The target is a bacterial ferredoxin family protein: MSGGYYMGIPRERIPWAPTVRQEVCSGCQSCVETCPNDVLAFDEQKSHAIVVKPLVCVVLCDKCAQFCPEDAIIFPDRIEFRKQLLQLARDSRQTPSPA

The starting antibody Fv, its heavy (HC) and light (LC) chains each numbered sequentially, is: VH: QVQLPESGPRLVKPSETLSLTCSVSGESVNSKNALWTWIRQHPGKGLEWIGNIYRKGSADYSPSLKTRLTISIDTSKNQFYLRLNSATAADTAVYYCARGTIGRIGRPYLFHGMDVWGQGTTVTVSS VL: DIVMTQSPLSLPVTPGEPASISCRSSQSLLIKSGRNYLDWYLQKPGQSPQLLIYLGSNRASGVPDRFSGSGSGTYFTLKISRVEAEDVGVYYCMQSYYEHDTFGQGTKVEIK

All structures and effects on binding here are computed, not measured.

## HC position 102

What happens when HC I102M lengthens a side chain in CDR-H3? The mutant ranks far lower than the template, the starting design. I102 rests against target F67, whereas the mutant has no reliable pose. A branched side chain may fit that ring better than flexible methionine.

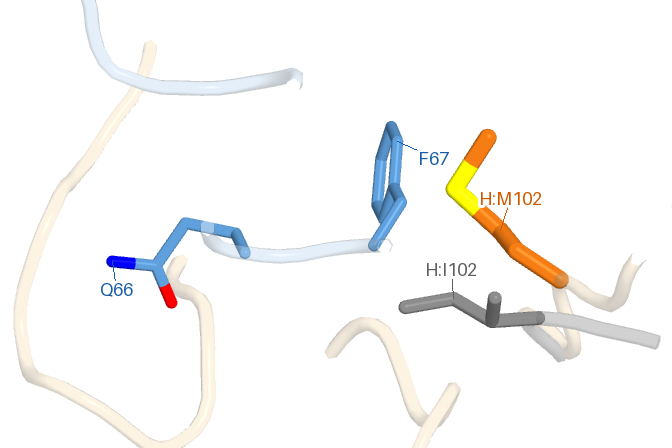
HC I102M beside target Q66 and F67, with the old side chain gray, the new one orange and target residues blue. Only one of the repeated predictions is pictured each time, with dashes for its possible hydrogen bonds; only those that persist from model to model count as bonds in the text.

## LC positions 33 and 98

How do LC S33R and Y98V fare together? The pair is predicted to be neutral, so the template stays. In CDR-L1, a backbone hydrogen bond to target E33 gives way to a salt bridge, and LC R35 adds another. In CDR-L3, valine loses tyrosine's packing on target P36. Gain and loss may cancel.

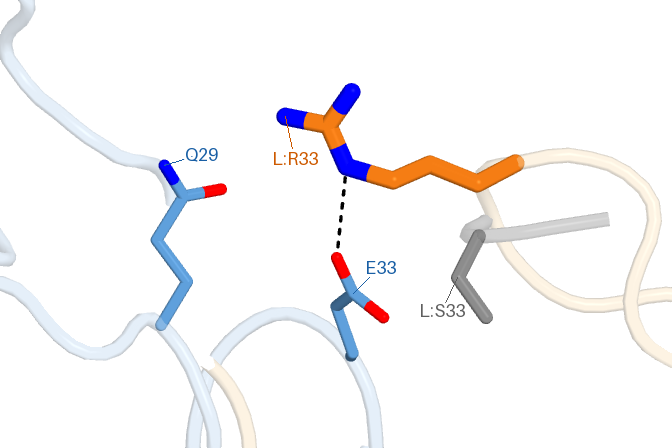
LC S33R with target Q29 and E33.

## HC position 100

Does it matter if HC G100E adds a charge to CDR-H3? The ranking hardly moves, and G100 stays. Neither residue keeps contact with the target, and small packing gains and losses elsewhere seem to balance.

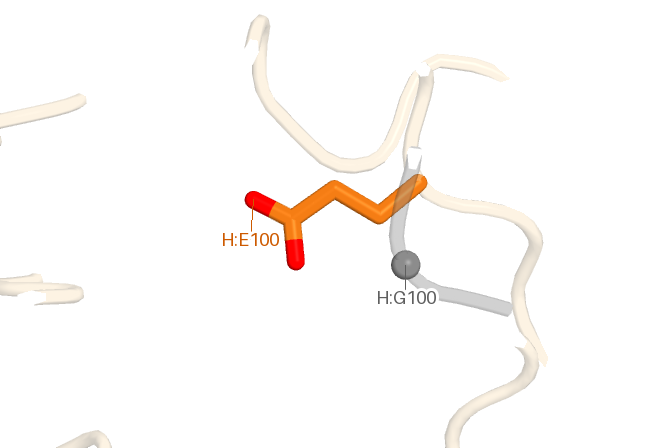
HC G100E, with no target residue near enough to draw.

## HC 56 and LC 97

What about HC K56P with LC Y97F? The modelled interaction gets much weaker, and no dependable pose emerges. Proline cannot replace the salt bridge from K56, in CDR-H2, to target D71, while phenylalanine retains the ring that CDR-L3 lays on target P36. That makes proline the likelier cause, though neither mutation is tested alone.

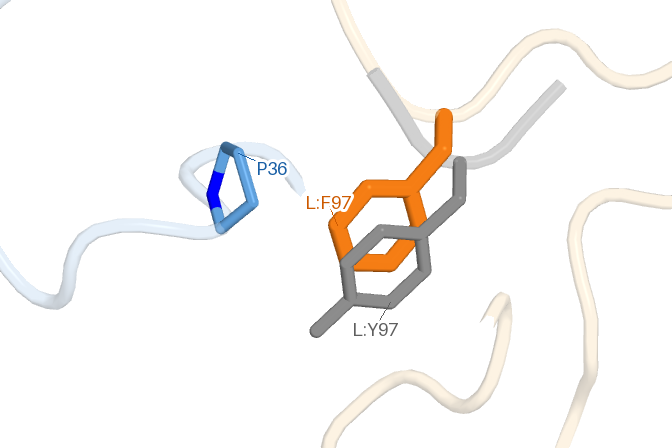
LC Y97F with target P36.

## HC position 109

How does isoleucine compare with tyrosine in HC Y109I? It is predicted to be strongly deleterious. Y109, in CDR-H3, packs against target P69 and hydrogen-bonds through its backbone to target S30. The mutant cannot be placed with confidence, suggesting that the ring helps seat the loop.

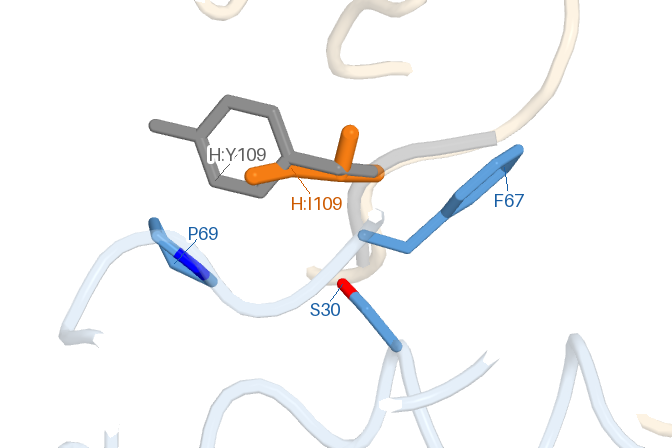
HC Y109I with target S30, F67 and P69.

## HC position 59

What does a larger side chain do in HC A59Y? This mutant ranks higher and becomes the template. Alanine, in CDR-H2, has no lasting target contact, but tyrosine reaches a target helix and hydrogen-bonds to R82. Neighbouring HC S58 also gains a bond to target Q66. The extra reach apparently widens the interface.

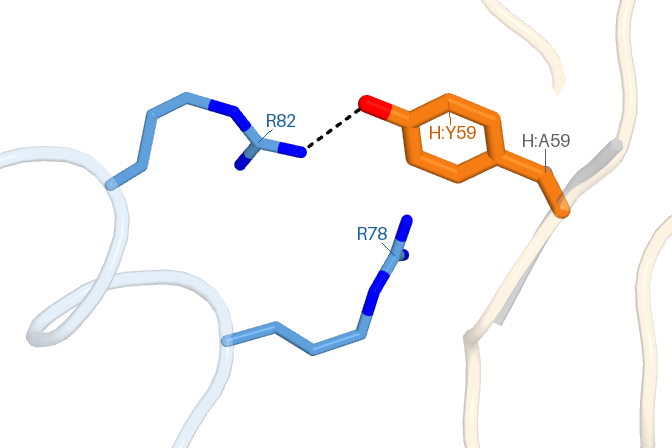
HC A59Y with target R78 and R82.

## LC position 98

And a smaller one, in LC Y98A? The modelled interaction gets weaker, so Y98 stays. In this template, tyrosine covers target P36, V58 and C61 and makes a backbone hydrogen bond to target K63, which alanine merely grazes. Lost packing probably explains the drop, and may have been offset by LC S33R in the earlier valine mutant.

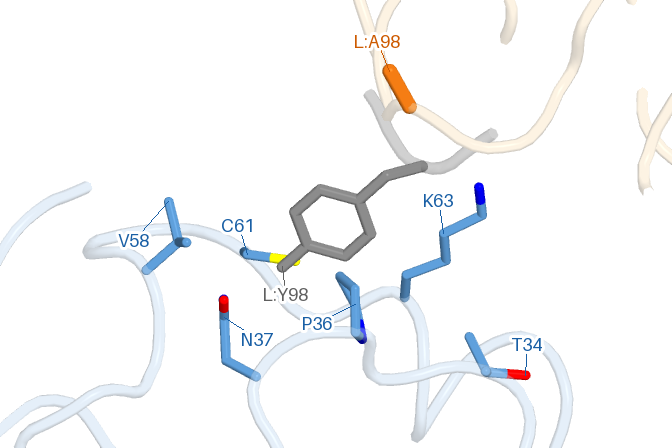
LC Y98A with target T34, P36, N37, V58, C61 and K63.

## LC position 33

What follows when LC S33G removes a side chain? The mutation is predicted to be neutral and is not kept. The backbone bond to target E33 goes, but LC R35 forms a salt bridge with that glutamate and LC Y37 bonds to target T34. These neighbours seem able to compensate.

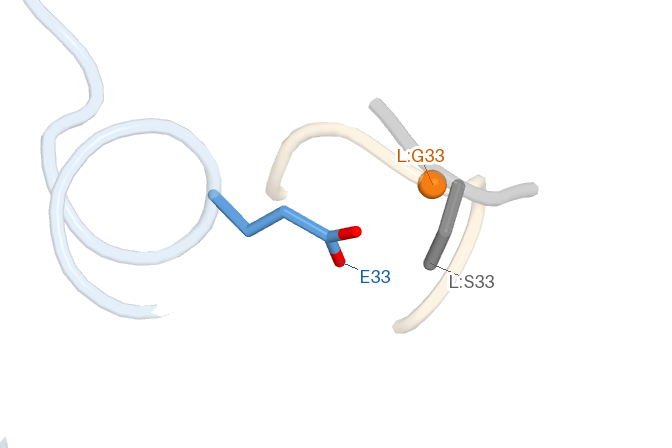
LC S33G with target E33.

## Four positions across both chains

How do HC Y54G and L110F combine with LC S33A and Y98N? The mutant ranks far lower and has no trustworthy pose. In the template, HC Y54 lies against target K63, Q66 and F67, HC L110 and LC S33 meet target E33, and LC Y98 covers the patch around target P36. Losing two aromatic rings is a plausible cause, but no single mutation can be blamed.

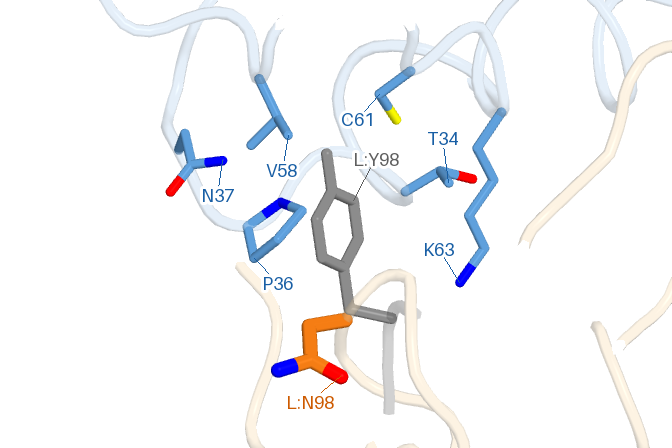
LC Y98N with target T34, P36, N37, V58, C61 and K63.

## HC 108 and LC 99

What comes of pairing HC P108G with LC E99N? The modelled interaction gets stronger, and both mutations enter the template. In CDR-H3, glycine gives up proline's packing on target E33 and only brushes target C28 and S30. In CDR-L3, asparagine packs against target C61, where glutamate just skimmed target V58 and K63. HC D60 gains a salt bridge to target R78, though it also nears the like-charged target D62. Either a freer loop or the removed charge could help.

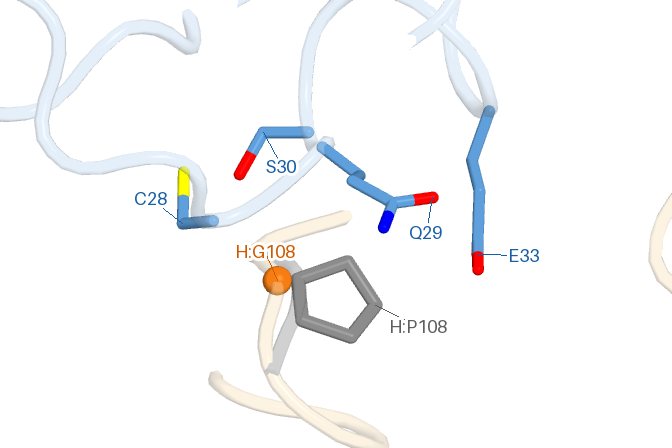
HC P108G with target C28, Q29, S30 and E33.

## CDR-H2, CDR-H3 and CDR-L1

What if HC Y54I, S58A and R107K join LC K32M? The set is predicted to be strongly deleterious and is dropped. Isoleucine still packs on target Q66, and HC 107 stays marginal with either side chain. However, alanine loses serine's hydrogen bond to target D62, and methionine loses lysine's salt bridge to target D38. Leaving these acids without their partners may be the main cost.

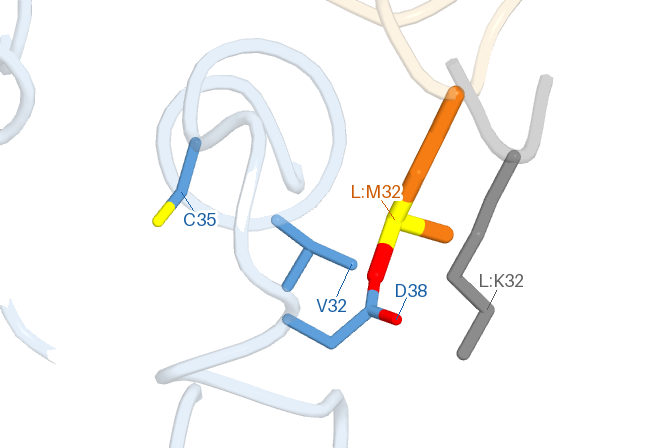
LC K32M with target V32, C35 and D38.

## LC position 97

How does an acid fare in LC Y97E? The mutant ranks lower than the template. Glutamate makes a backbone hydrogen bond to target K63 but abandons the packing on target P36, and the bridge from HC D60 to target R78 disappears. Proline's nonpolar ring probably suits an aromatic partner better.

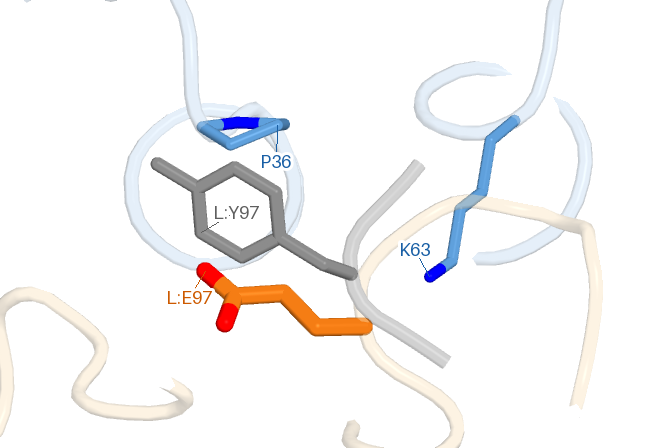
LC Y97E with target P36 and K63.

## HC position 109 again

What does HC Y109I do in the current template? Again the modelled interaction gets much weaker. This time there is a pose: isoleucine loses the contacts with target S30 and P69 and scarcely reaches target T34. HC F111 also leaves target F67, so the tyrosine, which stays, appears to support its neighbours.

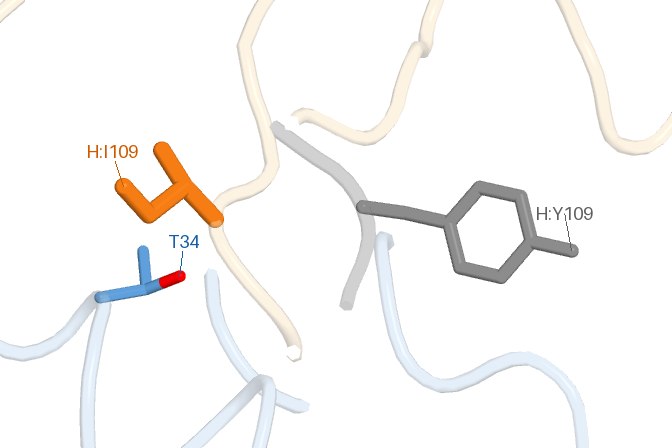
HC Y109I near target T34, with the old binder laid onto the new pose.

## HC position 108

What changes when HC G108N restores a side chain? The mutation is predicted to be beneficial and joins the template. Where glycine hardly met the target, asparagine hydrogen-bonds to the backbone of target C28, and HC Y109 now packs on that cysteine. The amide seems to secure this loop, although contacts with target E33 and R78 are lost elsewhere.

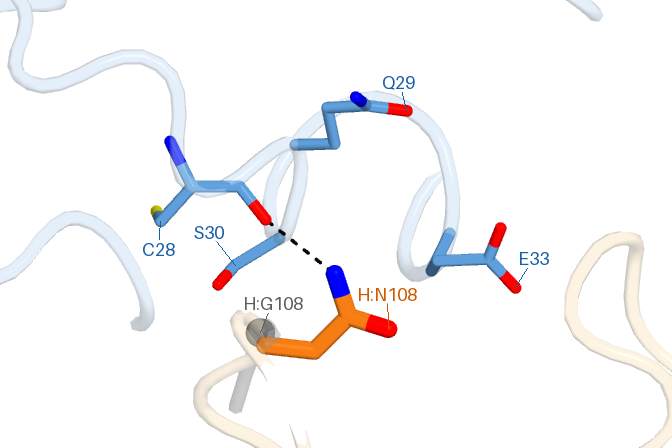
HC G108N with target C28, Q29, S30 and E33.

## CDR-H1, CDR-L1 and CDR-L3

What is the effect of HC A34N and L35V with LC Y37L and H100F? The mutant ranks higher, and all four are kept. None of the new residues steadily touches the target, and of the old ones, HC L35 only grazed target F67 and LC Y37 target E33 and T34. Elsewhere, HC Y59 gains packing on target R78 and LC S96 a backbone bond to target K63. The effect may be indirect, as the mutated residues' own contacts do not explain it.

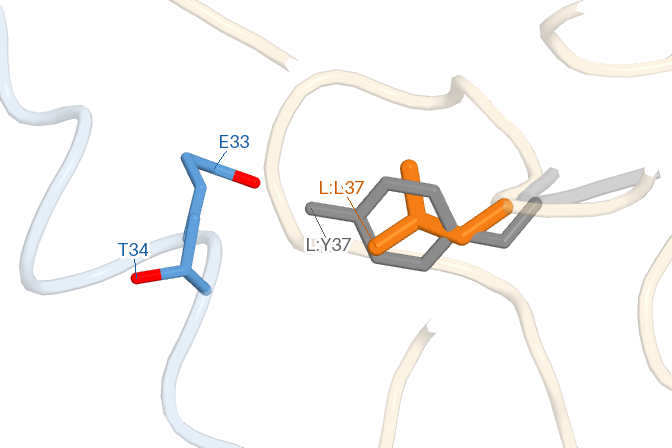
LC Y37L with target E33 and T34.

## What the predictions favor

This last template is the best design and ranks far higher than the start. It carries HC A34N, L35V, A59Y and P108N with LC Y37L, E99N and H100F: VH: QVQLPESGPRLVKPSETLSLTCSVSGESVNSKNNVWTWIRQHPGKGLEWIGNIYRKGSYDYSPSLKTRLTISIDTSKNQFYLRLNSATAADTAVYYCARGTIGRIGRNYLFHGMDVWGQGTTVTVSS VL: DIVMTQSPLSLPVTPGEPASISCRSSQSLLIKSGRNLLDWYLQKPGQSPQLLIYLGSNRASGVPDRFSGSGSGTYFTLKISRVEAEDVGVYYCMQSYYNFDTFGQGTKVEIK

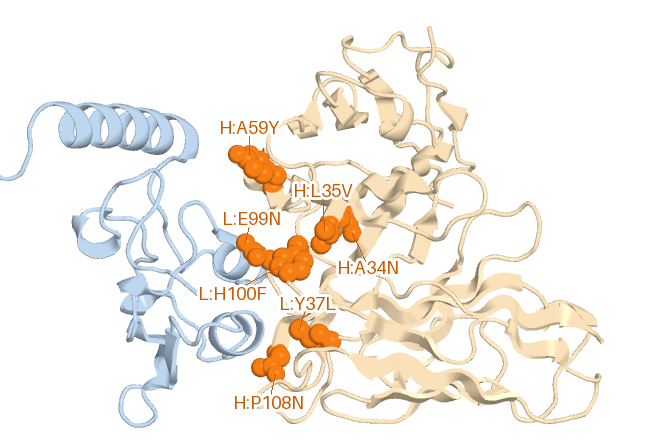
The final complex, with the target pale blue, the binder pale orange and side chains that differ from the start as orange spheres.

The predictions favor aromatic and branched side chains on the target's nonpolar patches: HC I102 and F111 on F67, HC Y109 on C28 and P69, and LC Y97 and Y98 on P36. They also favor a tyrosine at HC 59, reaching the target helix at R78, and an asparagine at HC 108, bonding to the backbone of target C28.

The target's acids appear to want positive or hydrogen-bonding partners: LC K32 for D38, HC K56 for D71 and HC S58 for D62. These, like HC Y54 on target Q66, are changed only in combinations, so their individual importance is uncertain. LC 33 and HC 100 look tolerant. The changes to avoid are methionine at HC 102, isoleucine at HC 109, glutamate at LC 97 and alanine at LC 98.